# Substitutions in a minibinder against a MerR family regulator

The target, a MerR family transcriptional regulator from Syntrophobacteraceae (possibly a single domain): MIRLRRTSRLEAYLDVYDVAAETGVHPEFIRRLVRLGLLDPVEAREDERLLFEVSAVPLVRKIIRLRRDLGLNYAGIGVVLELMERIESLEAKIRELEGDLFE

The starting binder, 70 residues long: DRLERARLALRLARALLDEMERIAERRRRERERGDERERREERRREMRAAMIMIIILIELVKFMVNVISQ

The two are predicted to dock like this:
Amino acid sequence: MIRLRRTSRLEAYLDVYDVAAETGVHPEFIRRLVRLGLLDPVEAREDERLLFEVSAVPLVRKIIRLRRDLGLNYAGIGVVLELMERIESLEAKIRELEGDLFE
Amino acid sequence: DRLERARLALRLARALLDEMERIAERRRRERERGDERERREERRREMRAAMIMIIILIELVKFMVNVISQ
């Protein structure tokens, strides 16, 4: 529960090397994903420092799977990621509308 | 009912995403086993299927947006 606070911990951000280690890639691959707009770092106080939320790890793994196992180029990966996100949003909206029908 | 059609479109979109995942997992297993016997025809067919699935997903999303915005 990274969003919970109030322990001595605070945000557990990962740097480029942490993300690369957790996903099994070279750090330059992570930097490339940022340059391509497929991976967004947290807003840092200094733009030269790349820090990521823990959720960056599963996102990078998904990008790797789409690239290597489905053979998508990076533009196609961007489209699929956007479609997945949009489908989740639409599912939530449809569920909300179905709840209104309970009355 | 338009809402019921939107729910059907959502189910189809989820099924297509699941099928894409099954294709990706199959190709991952083939690579891990070291099966380097690559059938160019099969690979080309799978890539075409993935592209068609993406096109269908786009149309399903557009349909659901249209239904919900009414």
């Amino acid at each position: 529960m990274i969003r919970l606070r109030r322990t001595s911990r605070l945000e557990a951000y990962l740097d480029v090397y942490d993300v690369a280690a957790e996903t099994g890639v070279h750090p330059e691959f992570i930097r490339r994903l940022v340059r391509l707009g497929l991976l967004d770092p947290v807003e840092a106080r200094e733009d030269e420092r790349l820090l990521f939320e823990v959720s960056a790890v599963p996102l990078v793994r998904k990008i790797i799977r789409l690239r290597r196992d489905l053979g998508l180029n990076y533009a196609g990966i961007g489209v699929v990621l956007e479609l997945m996100e949009r489908i989740e949003s639409l599912e939530a909206k449809i569920r909300e509308l179905e709840g209104d029908l309970f009355e | 009912d338009r809402l019921e059609r939107a729910r059907l479109a959502l189910r189809l979109a989820r099924a297509l995403l699941d099928e894409m995942e099954r294709i990706a997992e199959r190709r991952r297993r083939e690579r891990e086993r070291g099966d380097e016997r690559e059938r160019r025809e099969e690979r080309r067919r799978e890539m075409r299927a993935a592209m068609i699935m993406i096109i269908i997903l786009i149309e399903l999303v557009k349909f659901m947006v249209n239904v919900i915005s009414q």

The site on the target ran from a largely charged helical stretch (R65 to L70), through the loop residues G71 and L72, to a helical face extending from V79 to E98. The binder lay against it with two helices. All structures and binding effects described here were computed, not measured in a laboratory.

Each round altered the parent sequence, meaning the best binder up to that point, and was compared with it.

## Round 1: M to L at position 64

In the presence of this substitution, predicted binding appeared diminished. M64, on the binder's second helix, had packed against target L90, and the variant could not be placed with confidence. Leucine is also hydrophobic, so its shorter, branched shape may have been the difficulty. M64 was kept.

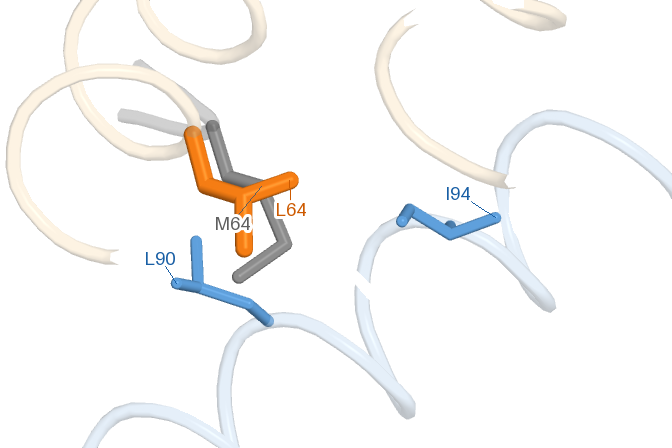
M to L at position 64 with target L90 and I94, showing the old side chain in gray, the new one in orange and target residues in blue. Only one of the repeated predictions is pictured each time, with dashes for its possible hydrogen bonds; the text follows the consensus of the predictions, so the two can differ.

## Round 2: L to A at position 10 and G to A at position 34

With these substitutions, the binder was expected to bind far less tightly. L10, on the first helix, had rested on target E91 and I94, while G34 sat in a binder loop without steady target contact. No reliable complex emerged, and the pair was dropped. Lost packing at position 10 was a plausible cause, but a stiffer loop could also have contributed.

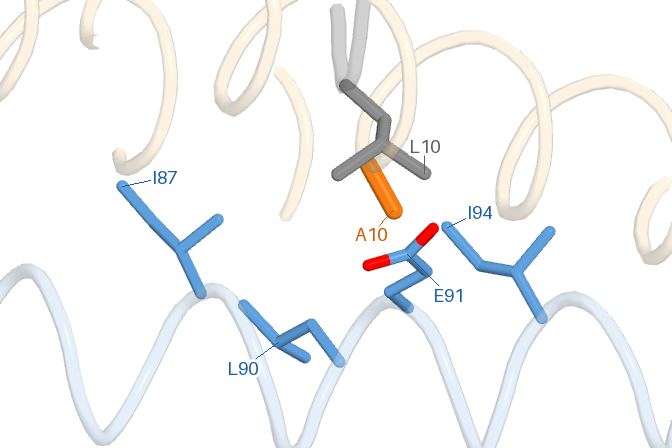
L to A at position 10, overlaid on the parent's pose, with target I87, L90, E91 and I94.

## Round 3: A to D at position 24

The variant showed greatly reduced predicted binding and was discarded. A24, on the first helix, had packed against target R65, D69 and L70. The variant's position on the target was uncertain, but aspartate would probably have put a negative charge beside D69 and against the nonpolar L70.

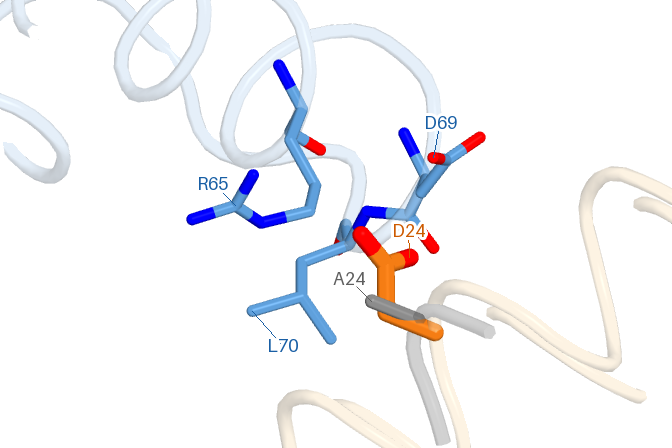
A to D at position 24, overlaid on the parent's pose, with target R65, D69 and L70.

## Round 4: L to Q at position 3

This substitution left the binder's modelled hold much looser than the parent's. L3, near the start of the first helix, had packed against target L97, and the variant found no dependable binding mode. A polar amide was probably a poor partner for that leucine. L3 stayed.

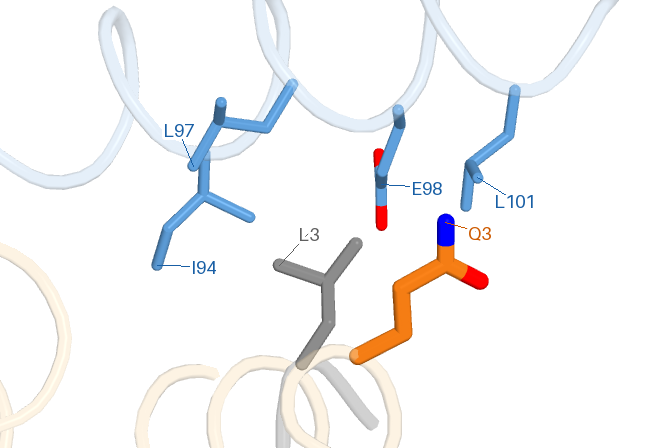
L to Q at position 3, overlaid on the parent's pose, with target I94, L97, E98 and L101.

## Round 5: V to T at position 65

The bottom line was improved predicted binding. The binder's V65, on the second helix, had packed against target L90, whereas T65 formed a hydrogen bond to target R86. Threonine has nearly the shape of valine, with a hydroxyl replacing a methyl, which likely suited this border between nonpolar and charged surface. The variant became the parent sequence.

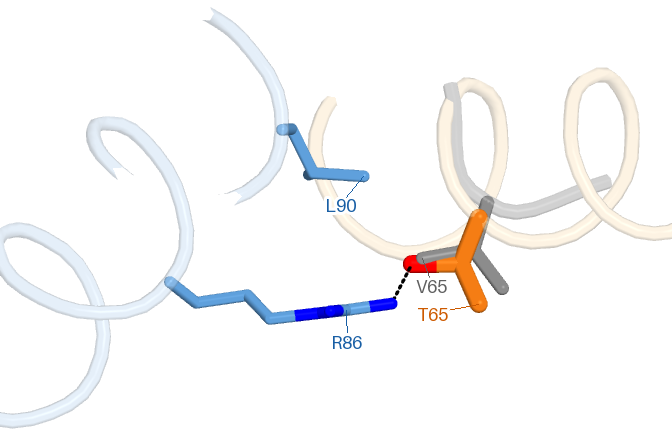
V to T at position 65 with target R86 and L90.

## Round 6: R to Q at position 27

In the presence of this substitution, computed binding appeared enhanced. Q27, on the first helix, packed against target D69 just as R27 had, and elsewhere the binder's M47 gained contact with target L70. Removing a positive charge near target R68 may have helped, though the contacts did not settle the cause. Q27 was carried forward with T65.

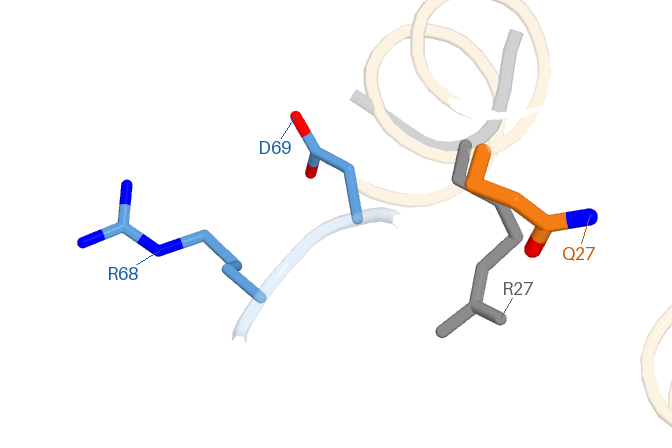
R to Q at position 27 with target R68 and D69.

## Round 7: L to H at position 3 and E to D at position 21

With this pair, the binder was expected to bind much less tightly, and neither change was kept. On the first helix, L3 had packed against target L97 and E21 had formed a salt bridge with target R65. The variant's placement was unresolved. Histidine is more polar than leucine and aspartate has less reach than glutamate, so either could have been responsible.

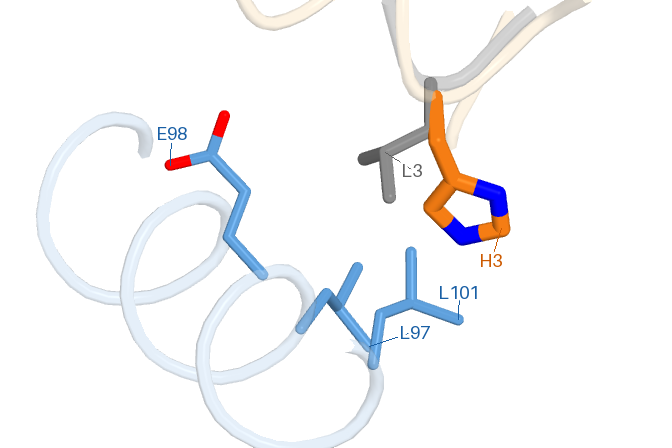
L to H at position 3, overlaid on the parent's pose, with target L97, E98 and L101.

## Round 8: E to R at position 25

The variant showed sharply reduced predicted binding. In the parent sequence, E25 on the first helix also formed a salt bridge with target R65. No trustworthy arrangement was found for the variant, but reversing the charge presumably turned attraction into repulsion. E25 was retained.

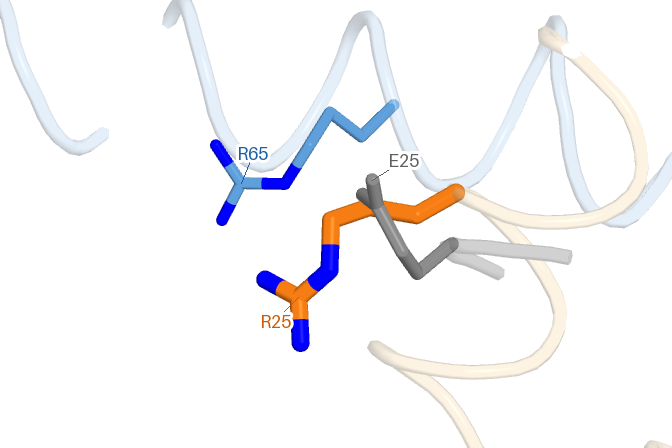
E to R at position 25 with target R65.

## Round 9: L to F at position 3

This substitution left the predicted grip far looser and was rejected. The binder no longer settled convincingly on the target, where L3 had met L97. Phenylalanine is hydrophobic, so taken with the glutamine result, this suggested that the position depended on leucine's size and shape as well as its nonpolar character.

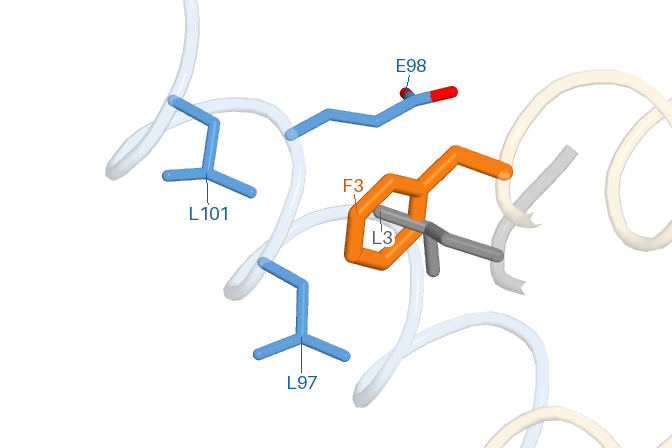
L to F at position 3 with target L97, E98 and L101.

## Round 10: E to G at position 21

The bottom line was much poorer predicted binding, so E21 stayed. The modelled complex was unreliable. Glycine removed the side chain that had paired with target R65, and its flexibility may also have weakened the first helix.

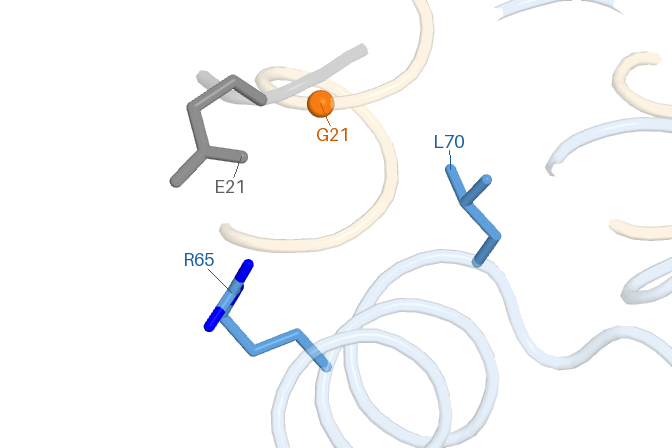
E to G at position 21 with target R65 and L70.

## Round 11: R to Y at position 28

In the presence of this substitution, predicted binding appeared greatly diminished. R28, on the first helix, had sat close to the like charge of target R65. Y28 instead packed against target R68, and the binder's R31 gained a hydrogen bond to the R68 backbone. These changes looked favorable and did not explain the result. R28 was kept.

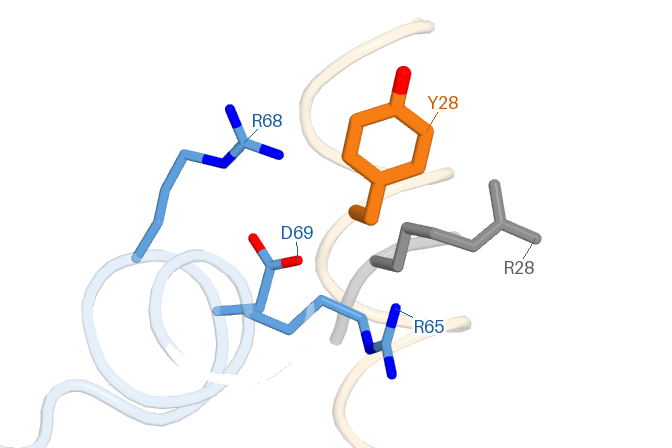
R to Y at position 28 with target R65, R68 and D69.

## Round 12: L to A at position 10 and G to A at position 34

With this pair, now made in the parent carrying Q27 and T65, the binder was again expected to bind far less tightly. L10 had still packed against target E91 and I94, G34 had still lacked a steady partner, and the variant again had no clear placement. The pair was dropped with its individual effects unresolved.

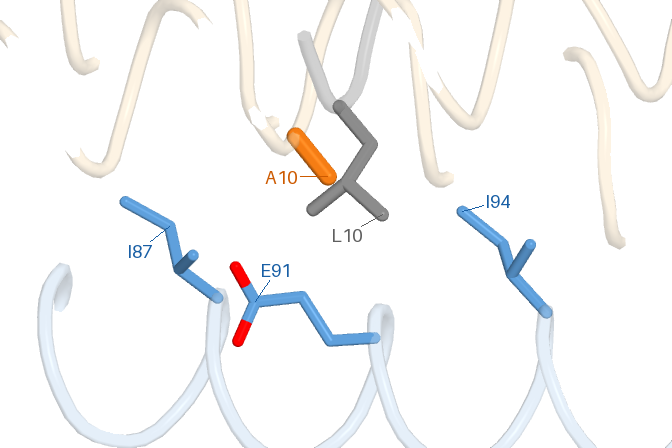
L to A at position 10 with target I87, E91 and I94.

## Round 13: L to Q at position 3

The variant showed heavily reduced predicted binding, as in round 4, and was set aside. No credible complex formed once glutamine replaced the leucine against target L97. Q27 and T65 evidently did not compensate.

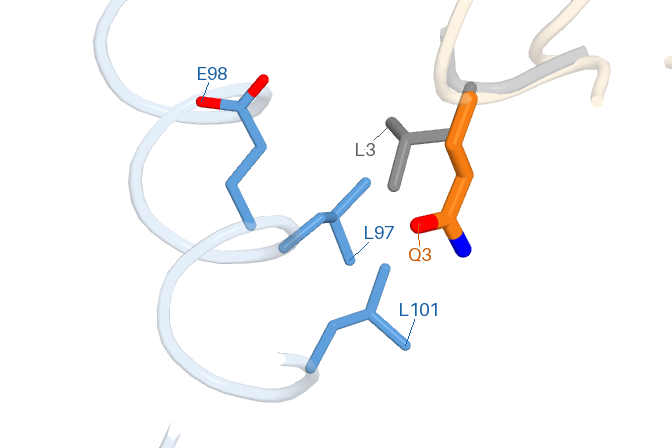
L to Q at position 3, overlaid on the parent's pose, with target L97, E98 and L101.

## Round 14: E to A at position 21

This substitution left the computed hold much looser, with the binder's location in doubt. Alanine favors helices but cannot form a salt bridge with target R65. The loss of that pairing, more than backbone flexibility, was therefore the simplest explanation for both the alanine and glycine results. E21 remained.

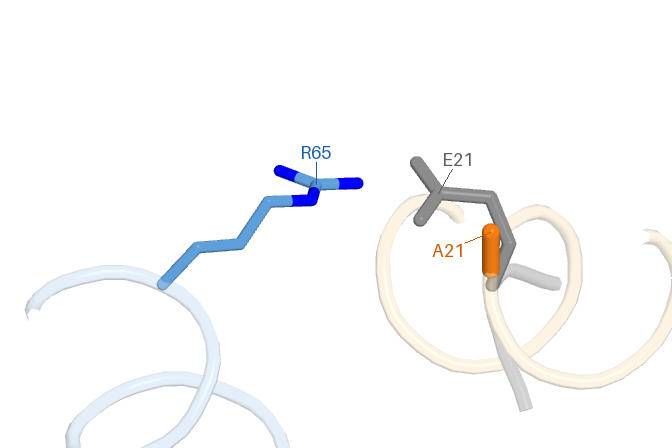
E to A at position 21, overlaid on the parent's pose, with target R65.

## Round 15: L to M at position 57

The bottom line was far poorer predicted binding. L57, on the second helix, had only grazed target L83 and I87, yet the variant could not be positioned reliably. Such light contact did not account for the loss, and leucine may have supported packing within the binder. It was retained.

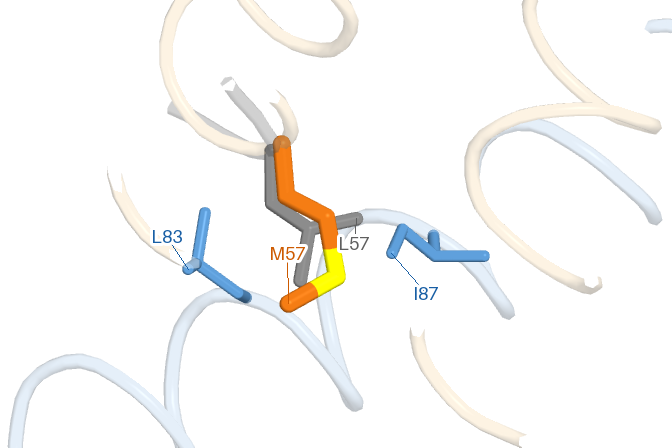
L to M at position 57 with target L83 and I87.

## Round 16: R to E at position 31 and L to I at position 57

In the presence of both substitutions, predicted binding appeared severely diminished. R31, on the first helix, had packed against target R68 despite their like charges and formed a salt bridge with target D69. L57 had brushed target L83 and I87. The variant gave no convincing complex and was discarded. Glutamate may have repelled D69, but position 57 had already proved sensitive, so the cause stayed open.

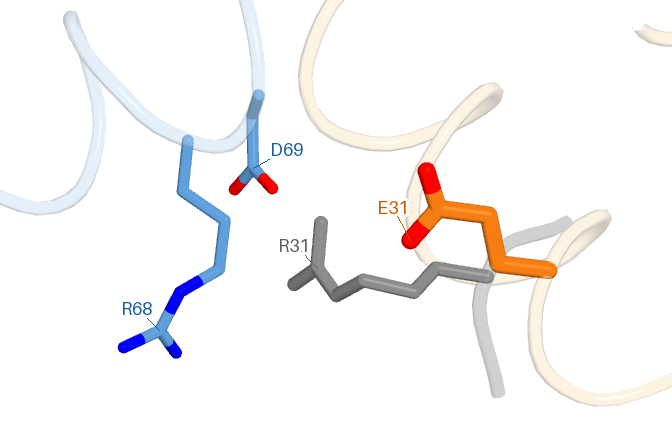
R to E at position 31, overlaid on the parent's pose, with target R68 and D69.

## Round 17: A to M at position 24 and E to A at position 46

With these substitutions, the binder was expected to bind more tightly, and both were kept. In this parent, A24 had packed only against target L70, whereas M24 reached R65, L66, D69 and L70. E46, on the second helix, had made no steady contact, and A46 lightly touched target D69 and L70. The binder's M47 shifted from target L70 to G71, while its A50 gained contact with L70.

Methionine probably filled available space, suggesting that aspartate's problem in round 3 had been charge rather than bulk. Removing an acid near target D69 may also have helped, and neither substitution was tested alone.

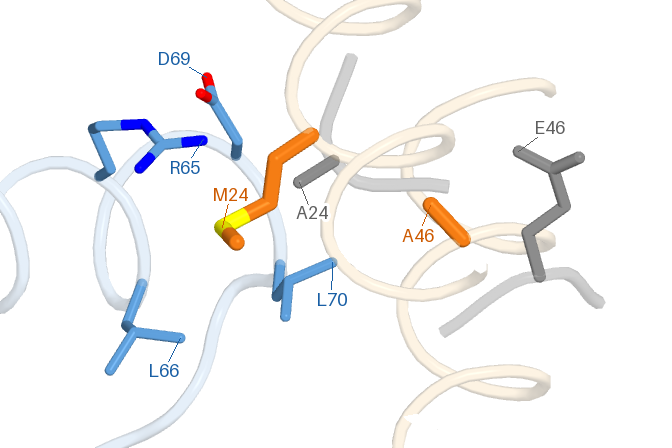
A to M at position 24 and E to A at position 46 with target R65, L66, D69 and L70.

## The resulting design

The best design overall came from round 17 and carried M24, Q27, A46 and T65. It was predicted to bind far better than the starting binder, with a confidently modelled interface.

Its sequence: DRLERARLALRLARALLDEMERIMERQRRERERGDERERREERRRAMRAAMIMIIILIELVKFMTNVISQ

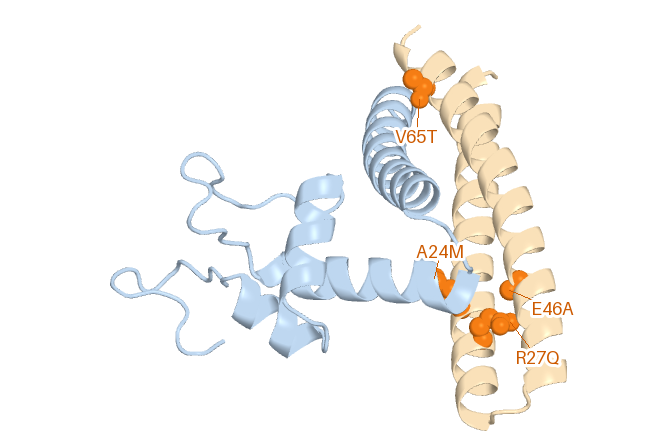
The final complex, with the target in pale blue, the binder in pale orange and side chains that differ from the start as orange spheres.

## What the target wants from a binder

The predictions favored nonpolar side chains along the target's helical face. The binder's L3 met L97, L10 met I94, L17 met M84 and I87, and M20 met V80. On the second helix, I54, I58, V61, M64 and I68 covered the surface from target L72 to I94. Shape appeared to matter, since even hydrophobic replacements for L3, L57 and M64 lowered predicted binding.

Around target L70, the predictions favored uncharged residues, with methionine at binder position 24 and alanine at 46 supported as a pair. Glutamine was preferred to arginine at 27, and threonine at 65 supplied a hydroxyl for target R86.

Charged partners completed the interface. Target R65 was best served by glutamates at binder positions 21 and 25, while the binder's R7, R14 and R31 paired with target E98, E91 and D69, respectively, although these arginines were not tested individually. The predictions argued against removing or reversing the acids facing target R65, placing aspartate at binder position 24, putting a polar residue at 3, or introducing tyrosine at 28 despite its added contacts.